Designing a minibinder for a histidine phosphatase family protein

The target is a histidine phosphatase family protein from Saprospiraceae bacterium.

Target sequence: MQKLIFVVRHAKSSWESPLKDLDRPLNDRGIRTAPIMAALFKDLILGPTLVISSPANRAFSTAKVFHAECQLEEPIKVVNDLYFGDEESYLESIRKVADKFRTVALFGHNPKVEDFSARVVNGYTGNVPTCAIMSFISEVNEWKEVDWSTIQYNKHYFPKELE

Starting binder: HHHFHFDLEDDDASDEMQGIGQILDKIMEAKDKKDEEAAVKAAKEFLKEAEKMSEGLRRHLRAYLERLFRESKDKDDKRIFIFLYDKVADLDQ

Computed backbone of the complex, before any changes:
């Protein structure tokens, strides 16, 4: 059964103290871009959808815009290791998704979004801009069966490519 | 210190990396003292120096920050490395 996986880098954030990185809010550009990408995302998802976010304000704020645009009923799930872990933490979060969901979207940070993409795509792309949507599929019966070998790249959507 | 050493082929590039490593020391010292103003000042110095680097050298700097993030066991250190990574990456967008 085809499962949809989206990995999204947070929208552009403000400059803040390095001691308060978790609290950095979206800046004006990020606030404008997030709804545009959320409208696109709404057309990409299939079936029941779970949104998972890093605890960082910029990631959760981006996730809230996407969640609201899609009118999702399932609350956003916060996973600390989307911020503190590495790309393996993203895979582990995917593997724990309840099987009632057909689509999962994870909102996180570089370099981890880039590293996740590089583990799936031969010929590493290197750059995933803010608010980019990285789209993948996995042909498995259950989310717990998802592994690096089952994930296939589908497409990317970058804000600047939509203008 | 271990956070600030790079093995580079170019003597001028090595000097630039040594300078930015010393600024990273200032950021980490400010973190240890919980001195937010000093941390902000040192982070701005860090980004001004990173802005002067070639794109290739900034790629090495980002790789180093990622390595520091992966190897660190201190969550406060991780927040600083991801902050700096994010801001250095913005310079090449």
């Amino acid at each position: 059964m085809q499962k949809l996986i989206f990995v999204v880098r947070h929208a552009k954030s403000s400059w803040e103290s390095p001691l308060k990185d978790l609290d950095r809010p979206l800046n004006d550009r990020g606030i404008r871009t997030a709804p545009i990408m959320a409208a696109l995302f709404k057309d990409l998802i299939l079936g029941p959808t779970l949104v998972i976010s890093s605890p960082a304000n910029r990631a959760f704020s981006t996730a809230k815009v996407f969640h609201a645009e899609c009118q999702l009923e399932e609350p956003i799930k916060v996973v600390n290791d989307l911020y503190f872990g590495d790309e393996e933490s993203y895979l582990e979060s995917i593997r724990k998704v309840a099987d009632k969901f057909r689509t999962v979207a994870l909102f996180g940070h570089n370099p981890k979004v880039e590293d996740f993409s590089a583990r799936v795509v031969n010929g590493y792309t290197g750059n995933v801009p803010t608010c980019a949507i990285m789209s993948f599929i996995s042909e498995v019966n259950e989310w717990k069966e998802v592994d690096w070998s089952t994930i296939q790249y589908n497409k990317h959507y970058f804000p600047k490519e939509l203008e | 210190h271990h956070h600030f050493h790079f093995d580079l082929e170019d003597d001028d590039a090595s000097d630039e990396m040594q300078g930015i490593g010393q600024i990273l020391d200032k950021i980490m010292e400010a973190k240890d003292k919980k001195d937010e103003e000093a941390a902000v000042k040192a982070a701005k110095e860090f980004l001004k120096e990173a802005e002067k680097m070639s794109e290739g050298l900034r790629r090495h700097l980002r790789a180093y920050l990622e390595r520091l993030f992966r190897e660190s066991k201190d969550k406060d250190d991780k927040r600083i490395f991801i902050f700096l990574y994010d801001k250095v990456a913005d310079l090449d967008q």

All structures and binding outcomes here are computer predictions, not measurements.

1. Q: In the starting binder, A89 on helix 4 makes no steady target contact. Does A to Q at position 89 raise predicted binding?

A: It does, greatly, and this design becomes the current lead. Q89 hydrogen-bonds to the target's R9, N110, E114 and N127. Its longer side chain ends in an amide that both donates and accepts hydrogen bonds, which likely suits this mixed polar patch.

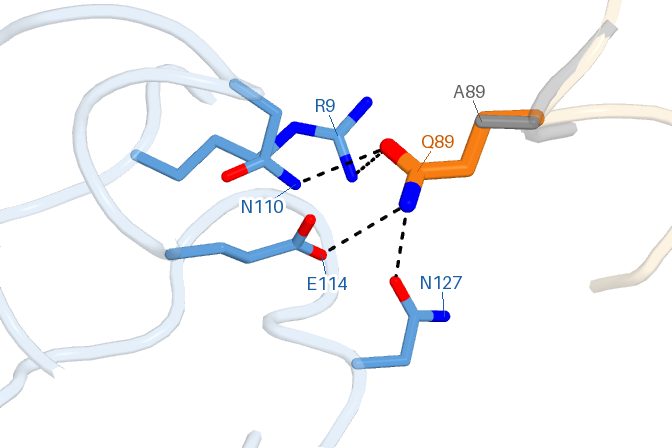
A to Q at position 89, with the old side chain gray, the new one orange, and target R9, N110, E114 and N127 blue. Throughout, dashed lines are the polar contacts of just the one model drawn; some don't hold up in repeat predictions, and the text doesn't count them.

2. Q: How would you rate Q to K at position 89, replacing that hydrogen-bonding amide: helpful, harmful or neutral?

A: Very harmful to predicted binding. The binder has no reliable placement, so new contacts cannot be read. Lysine cannot accept hydrogen bonds, and its charge may be unwelcome near target R9.

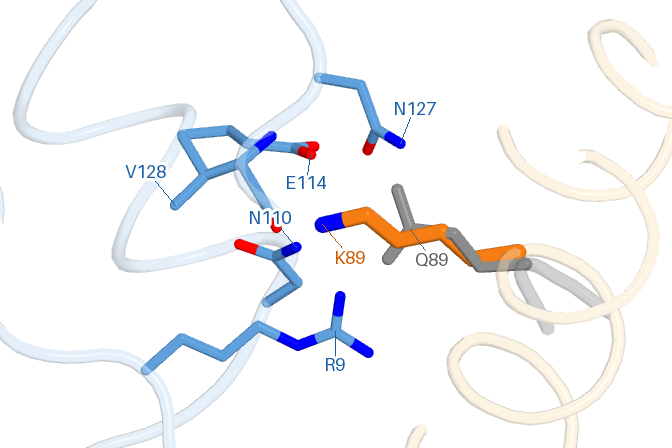
Q to K at position 89, overlaid on the earlier pose, with target R9, N110, E114, N127 and V128.

3. Q: The binder's Y85, on helix 4, rests against target N110 and P111. What does Y to S at position 85 do to predicted affinity?

A: It lowers it sharply, and the binder's position becomes uncertain. Serine is probably too small to cover the surface that the ring did.

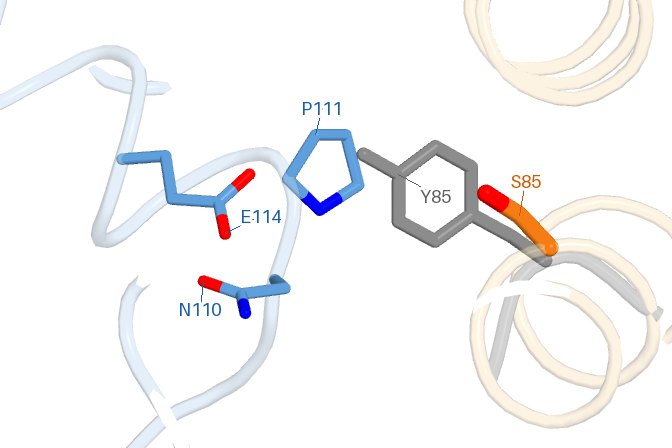
Y to S at position 85, overlaid on the earlier pose, with target N110, P111 and E114.

4. Q: Would Y to M at position 85, replacing the same ring over target N110 and P111, be worth keeping?

A: No, predicted binding declines steeply. M85 touches P111 but not N110. Together with the serine result, this suggests the site needs tyrosine's broad, flat shape more than a merely hydrophobic side chain.

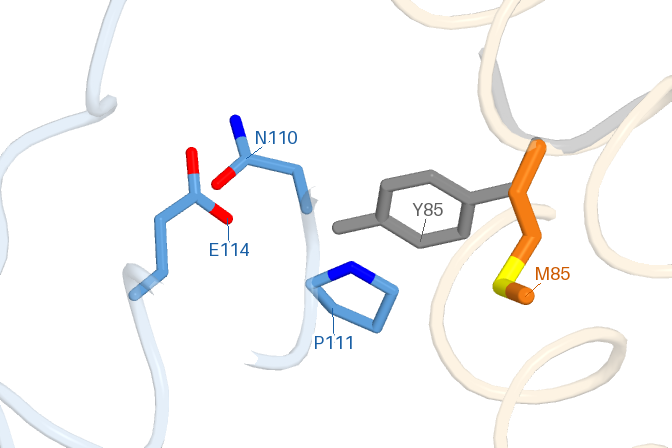
Y to M at position 85, with target N110, P111 and E114.

5. Q: On helix 3, the binder's E66 lies against target P111, close to the like-charged D115. Does E to D at position 66 enhance predicted binding?

A: Yes, and this design becomes the current lead. D66 has the same neighbors, while the binder's I80 regains a contact with target L19 that was lost in design 1. The shorter acid may fit more comfortably, but the contacts offer no clear explanation.

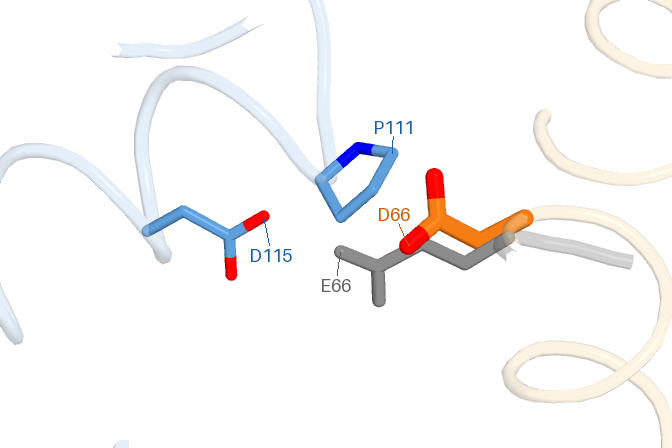
E to D at position 66, with target P111 and D115.

6. Q: The binder's F69, also on helix 3, nestles against target F84 and K112. With F to I at position 69, would the design outcompete the current lead?

A: No, it is expected to lose. I69 touches P111 instead, and among other shifts, the binder's R70 loses its salt bridge to target D86. The shorter, branched isoleucine probably cannot span both of the ring's partners.

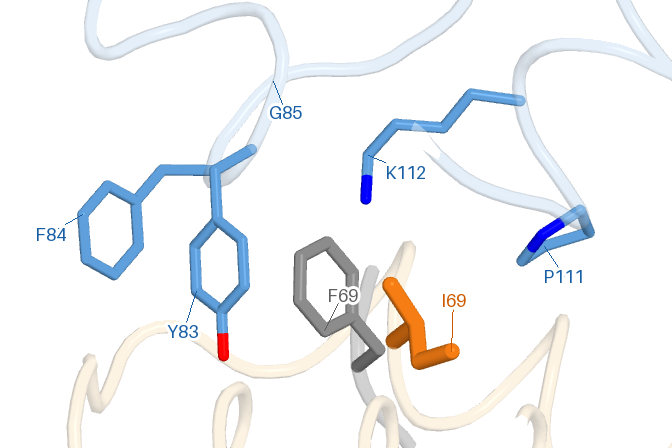
F to I at position 69, with target Y83, F84, G85, P111 and K112.

7. Q: On helix 2, the binder's E36 touches target S17, L19 and K20, with a hydrogen bond to S17 and a salt bridge to K20. Does E to Y at position 36 raise predicted binding?

A: It doesn't; it lowers it. Y36 still leans on L19 and K20, but both polar bonds are gone, suggesting that this loop rewards the carboxylate more than bulk.

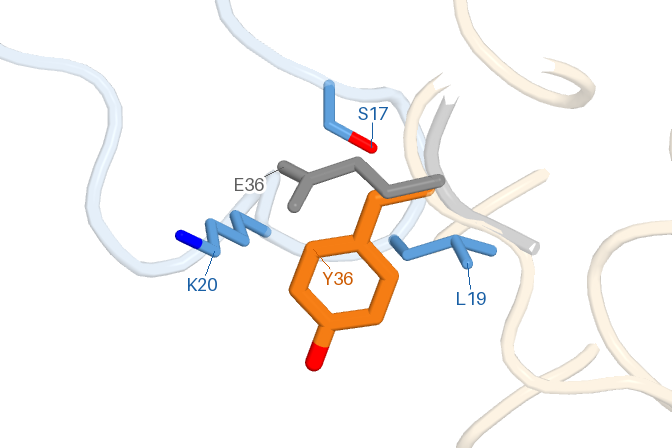
E to Y at position 36, with target S17, L19 and K20.

8. Q: From helix 3, the binder's R70 forms salt bridges with target D86, E87 and D115. Does R to K at position 70 help, hurt or do neither?

A: It is predicted to be neutral, so R70 stays. K70 pairs only with D115. A positive charge near this acidic cluster may matter more than reaching every member.

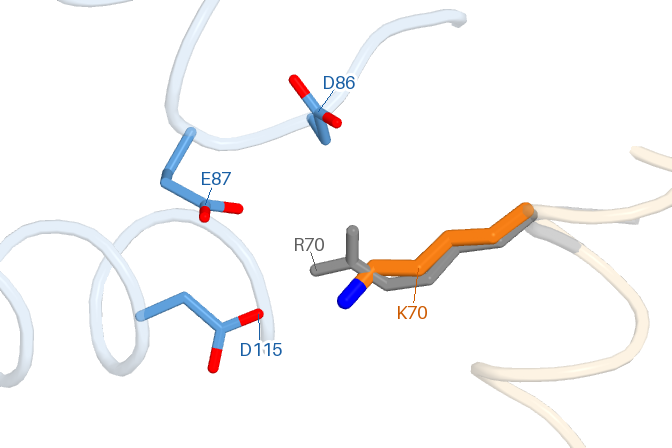
R to K at position 70, with target D86, E87 and D115.

9. Q: What does R to Y at position 70, facing those same acids, do to predicted affinity?

A: It lowers it. Y70 only grazes target D86 and forms no salt bridges. Since lysine is tolerated, the missing positive charge is the likely cause.

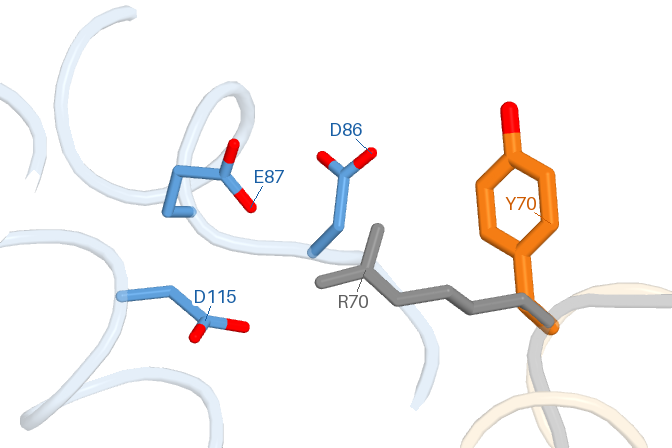
R to Y at position 70, with target D86, E87 and D115.

10. Q: The binder's K87, on helix 4, lies against target W15 and near the positive R24. Would K to L at position 87 be worth adopting?

A: Yes, predicted binding improves, and this design becomes the current lead. L87 keeps the W15 contact without placing a like charge by R24, which plausibly explains the gain. Elsewhere, the binder's D90 gains a salt bridge to target R9, and several packing contacts shift.

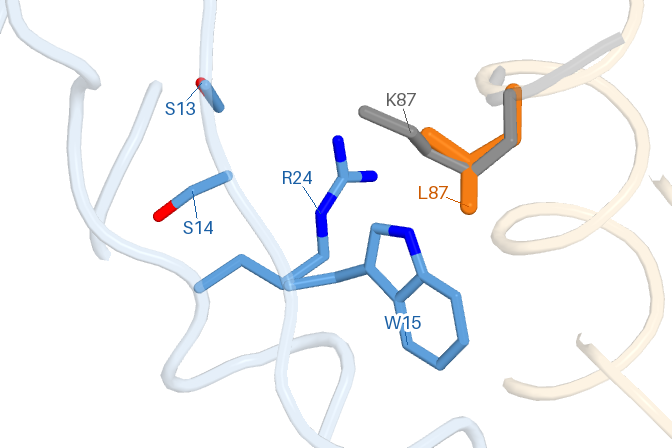
K to L at position 87, with target S13, S14, W15 and R24.

11. Q: On helix 4, the binder's I82 sits against target Y83 and H109. Does I to Q at position 82 enhance predicted binding?

A: No, it is essentially unaltered, and I82 stays. Q82 keeps Y83, leaves H109, and hydrogen-bonds to K112 and the backbone of N110. Losses elsewhere, including the salt bridge from binder D86 to target R9, may offset the new bonds.

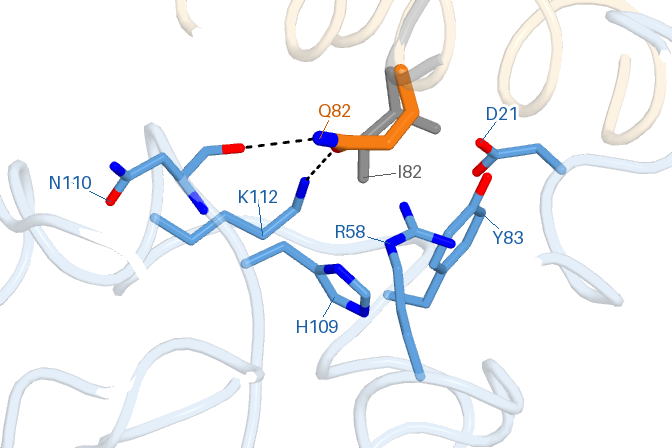
I to Q at position 82, with target D21, R58, Y83, H109, N110 and K112.

12. Q: On helix 1, the binder's K31 contacts target L19. Would K to G at position 31 let the design outcompete the current lead?

A: Plausibly not; the model finds them evenly matched, and K31 stays. G31 hardly reaches L19, but the binder's I80 picks up that contact, perhaps compensating.

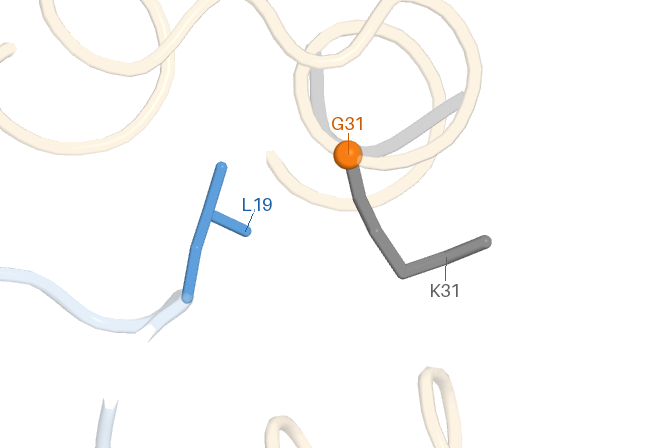
K to G at position 31, with target L19.

13. Q: The binder's R79, on helix 4, stretches along target L22, Y83 and F84. Does R to N at position 79 raise predicted binding?

A: It doesn't; the prediction is flat, and R79 stays. N79 trades that packing for a hydrogen bond to target Y83, so the long side chain appears dispensable.

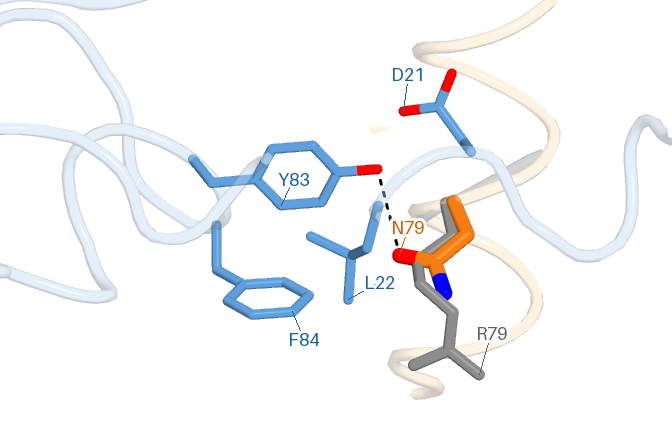
R to N at position 79, with target D21, L22, Y83 and F84.

14. Q: Next door, the binder's K78 leans on target F84. Is K to Q at position 78 helpful, harmful or neutral?

A: Neutral in the model, so K78 stays. Q78 also meets F84, suggesting that this contact uses the side chain's carbon stem rather than its charge.

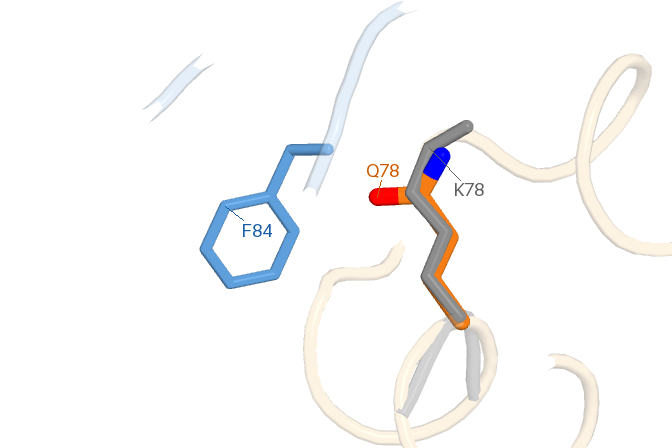
K to Q at position 78, with target F84.

15. Q: The binder's F83, on helix 4, sits among target W15, P18, D21 and R24. What does F to H at position 83 do to predicted affinity?

A: It leaves it about unchanged, and F83 stays. H83 loses R24 but keeps the other partners and hydrogen-bonds to D21. Either ring seems to fill the site adequately.

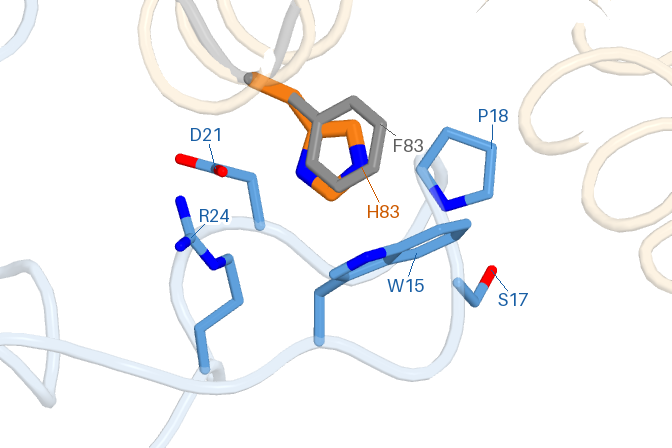
F to H at position 83, with target W15, S17, P18, D21 and R24.

16. Q: Would R to A at position 79, trimming the side chain that lies along target L22, Y83 and F84, be worth keeping?

A: Not especially; predicted binding barely changes. A79 touches only target Y83. As with asparagine, the result suggests that arginine's wider contacts add little.

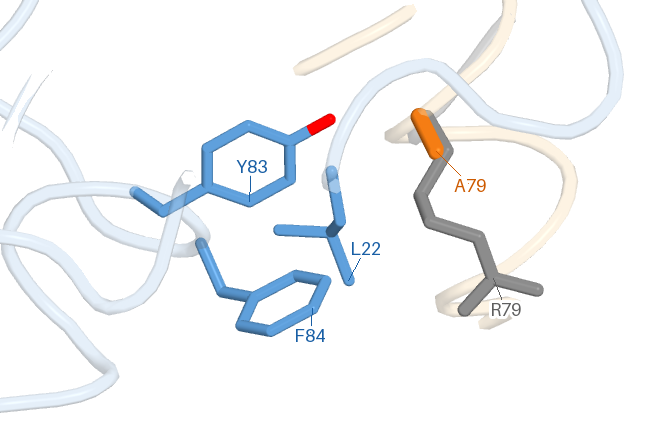
R to A at position 79, with target L22, Y83 and F84.

The best overall is design 10, which carries A to Q at position 89, E to D at position 66 and K to L at position 87. It is predicted to bind far better than the starting binder, with a confidently modelled interface.

Final binder: HHHFHFDLEDDDASDEMQGIGQILDKIMEAKDKKDEEAAVKAAKEFLKEAEKMSEGLRRHLRAYLDRLFRESKDKDDKRIFIFLYDLVQDLDQ

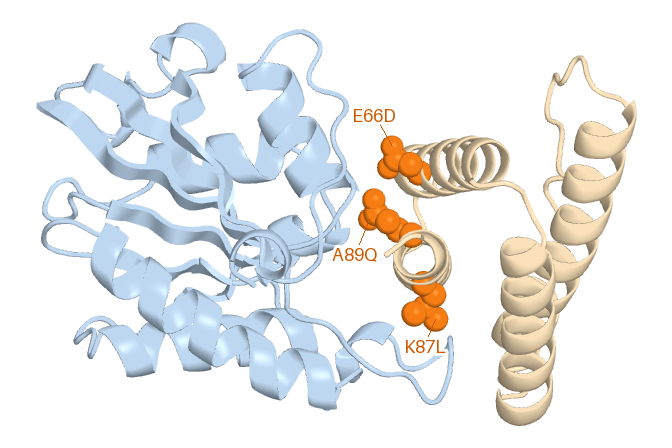
The final complex, with the target pale blue, the binder pale orange, and side chains that differ from the start as orange spheres.

The predictions favor a binder anchored by helix 4, with glutamine at position 89 hydrogen-bonding to target N110 and E114, and tyrosine at 85 covering target N110 and P111. They also favor leucine at 87 against target W15, phenylalanine at 69 against target F84 and K112, and a positive side chain at 70 facing the target's acidic cluster. Glutamate at 36 suits target S17 and K20, and aspartate is preferred to glutamate at 66, for unclear reasons.

Binder positions 31, 78, 79, 82 and 83 tolerate the mutations tried, and new hydrogen bonds there bring no predicted gain. The predictions argue against lysine at 89 or 87, near the target's arginines, against giving up the rings at 85 and 69, and against trading the charges at 36 and 70 for tyrosine.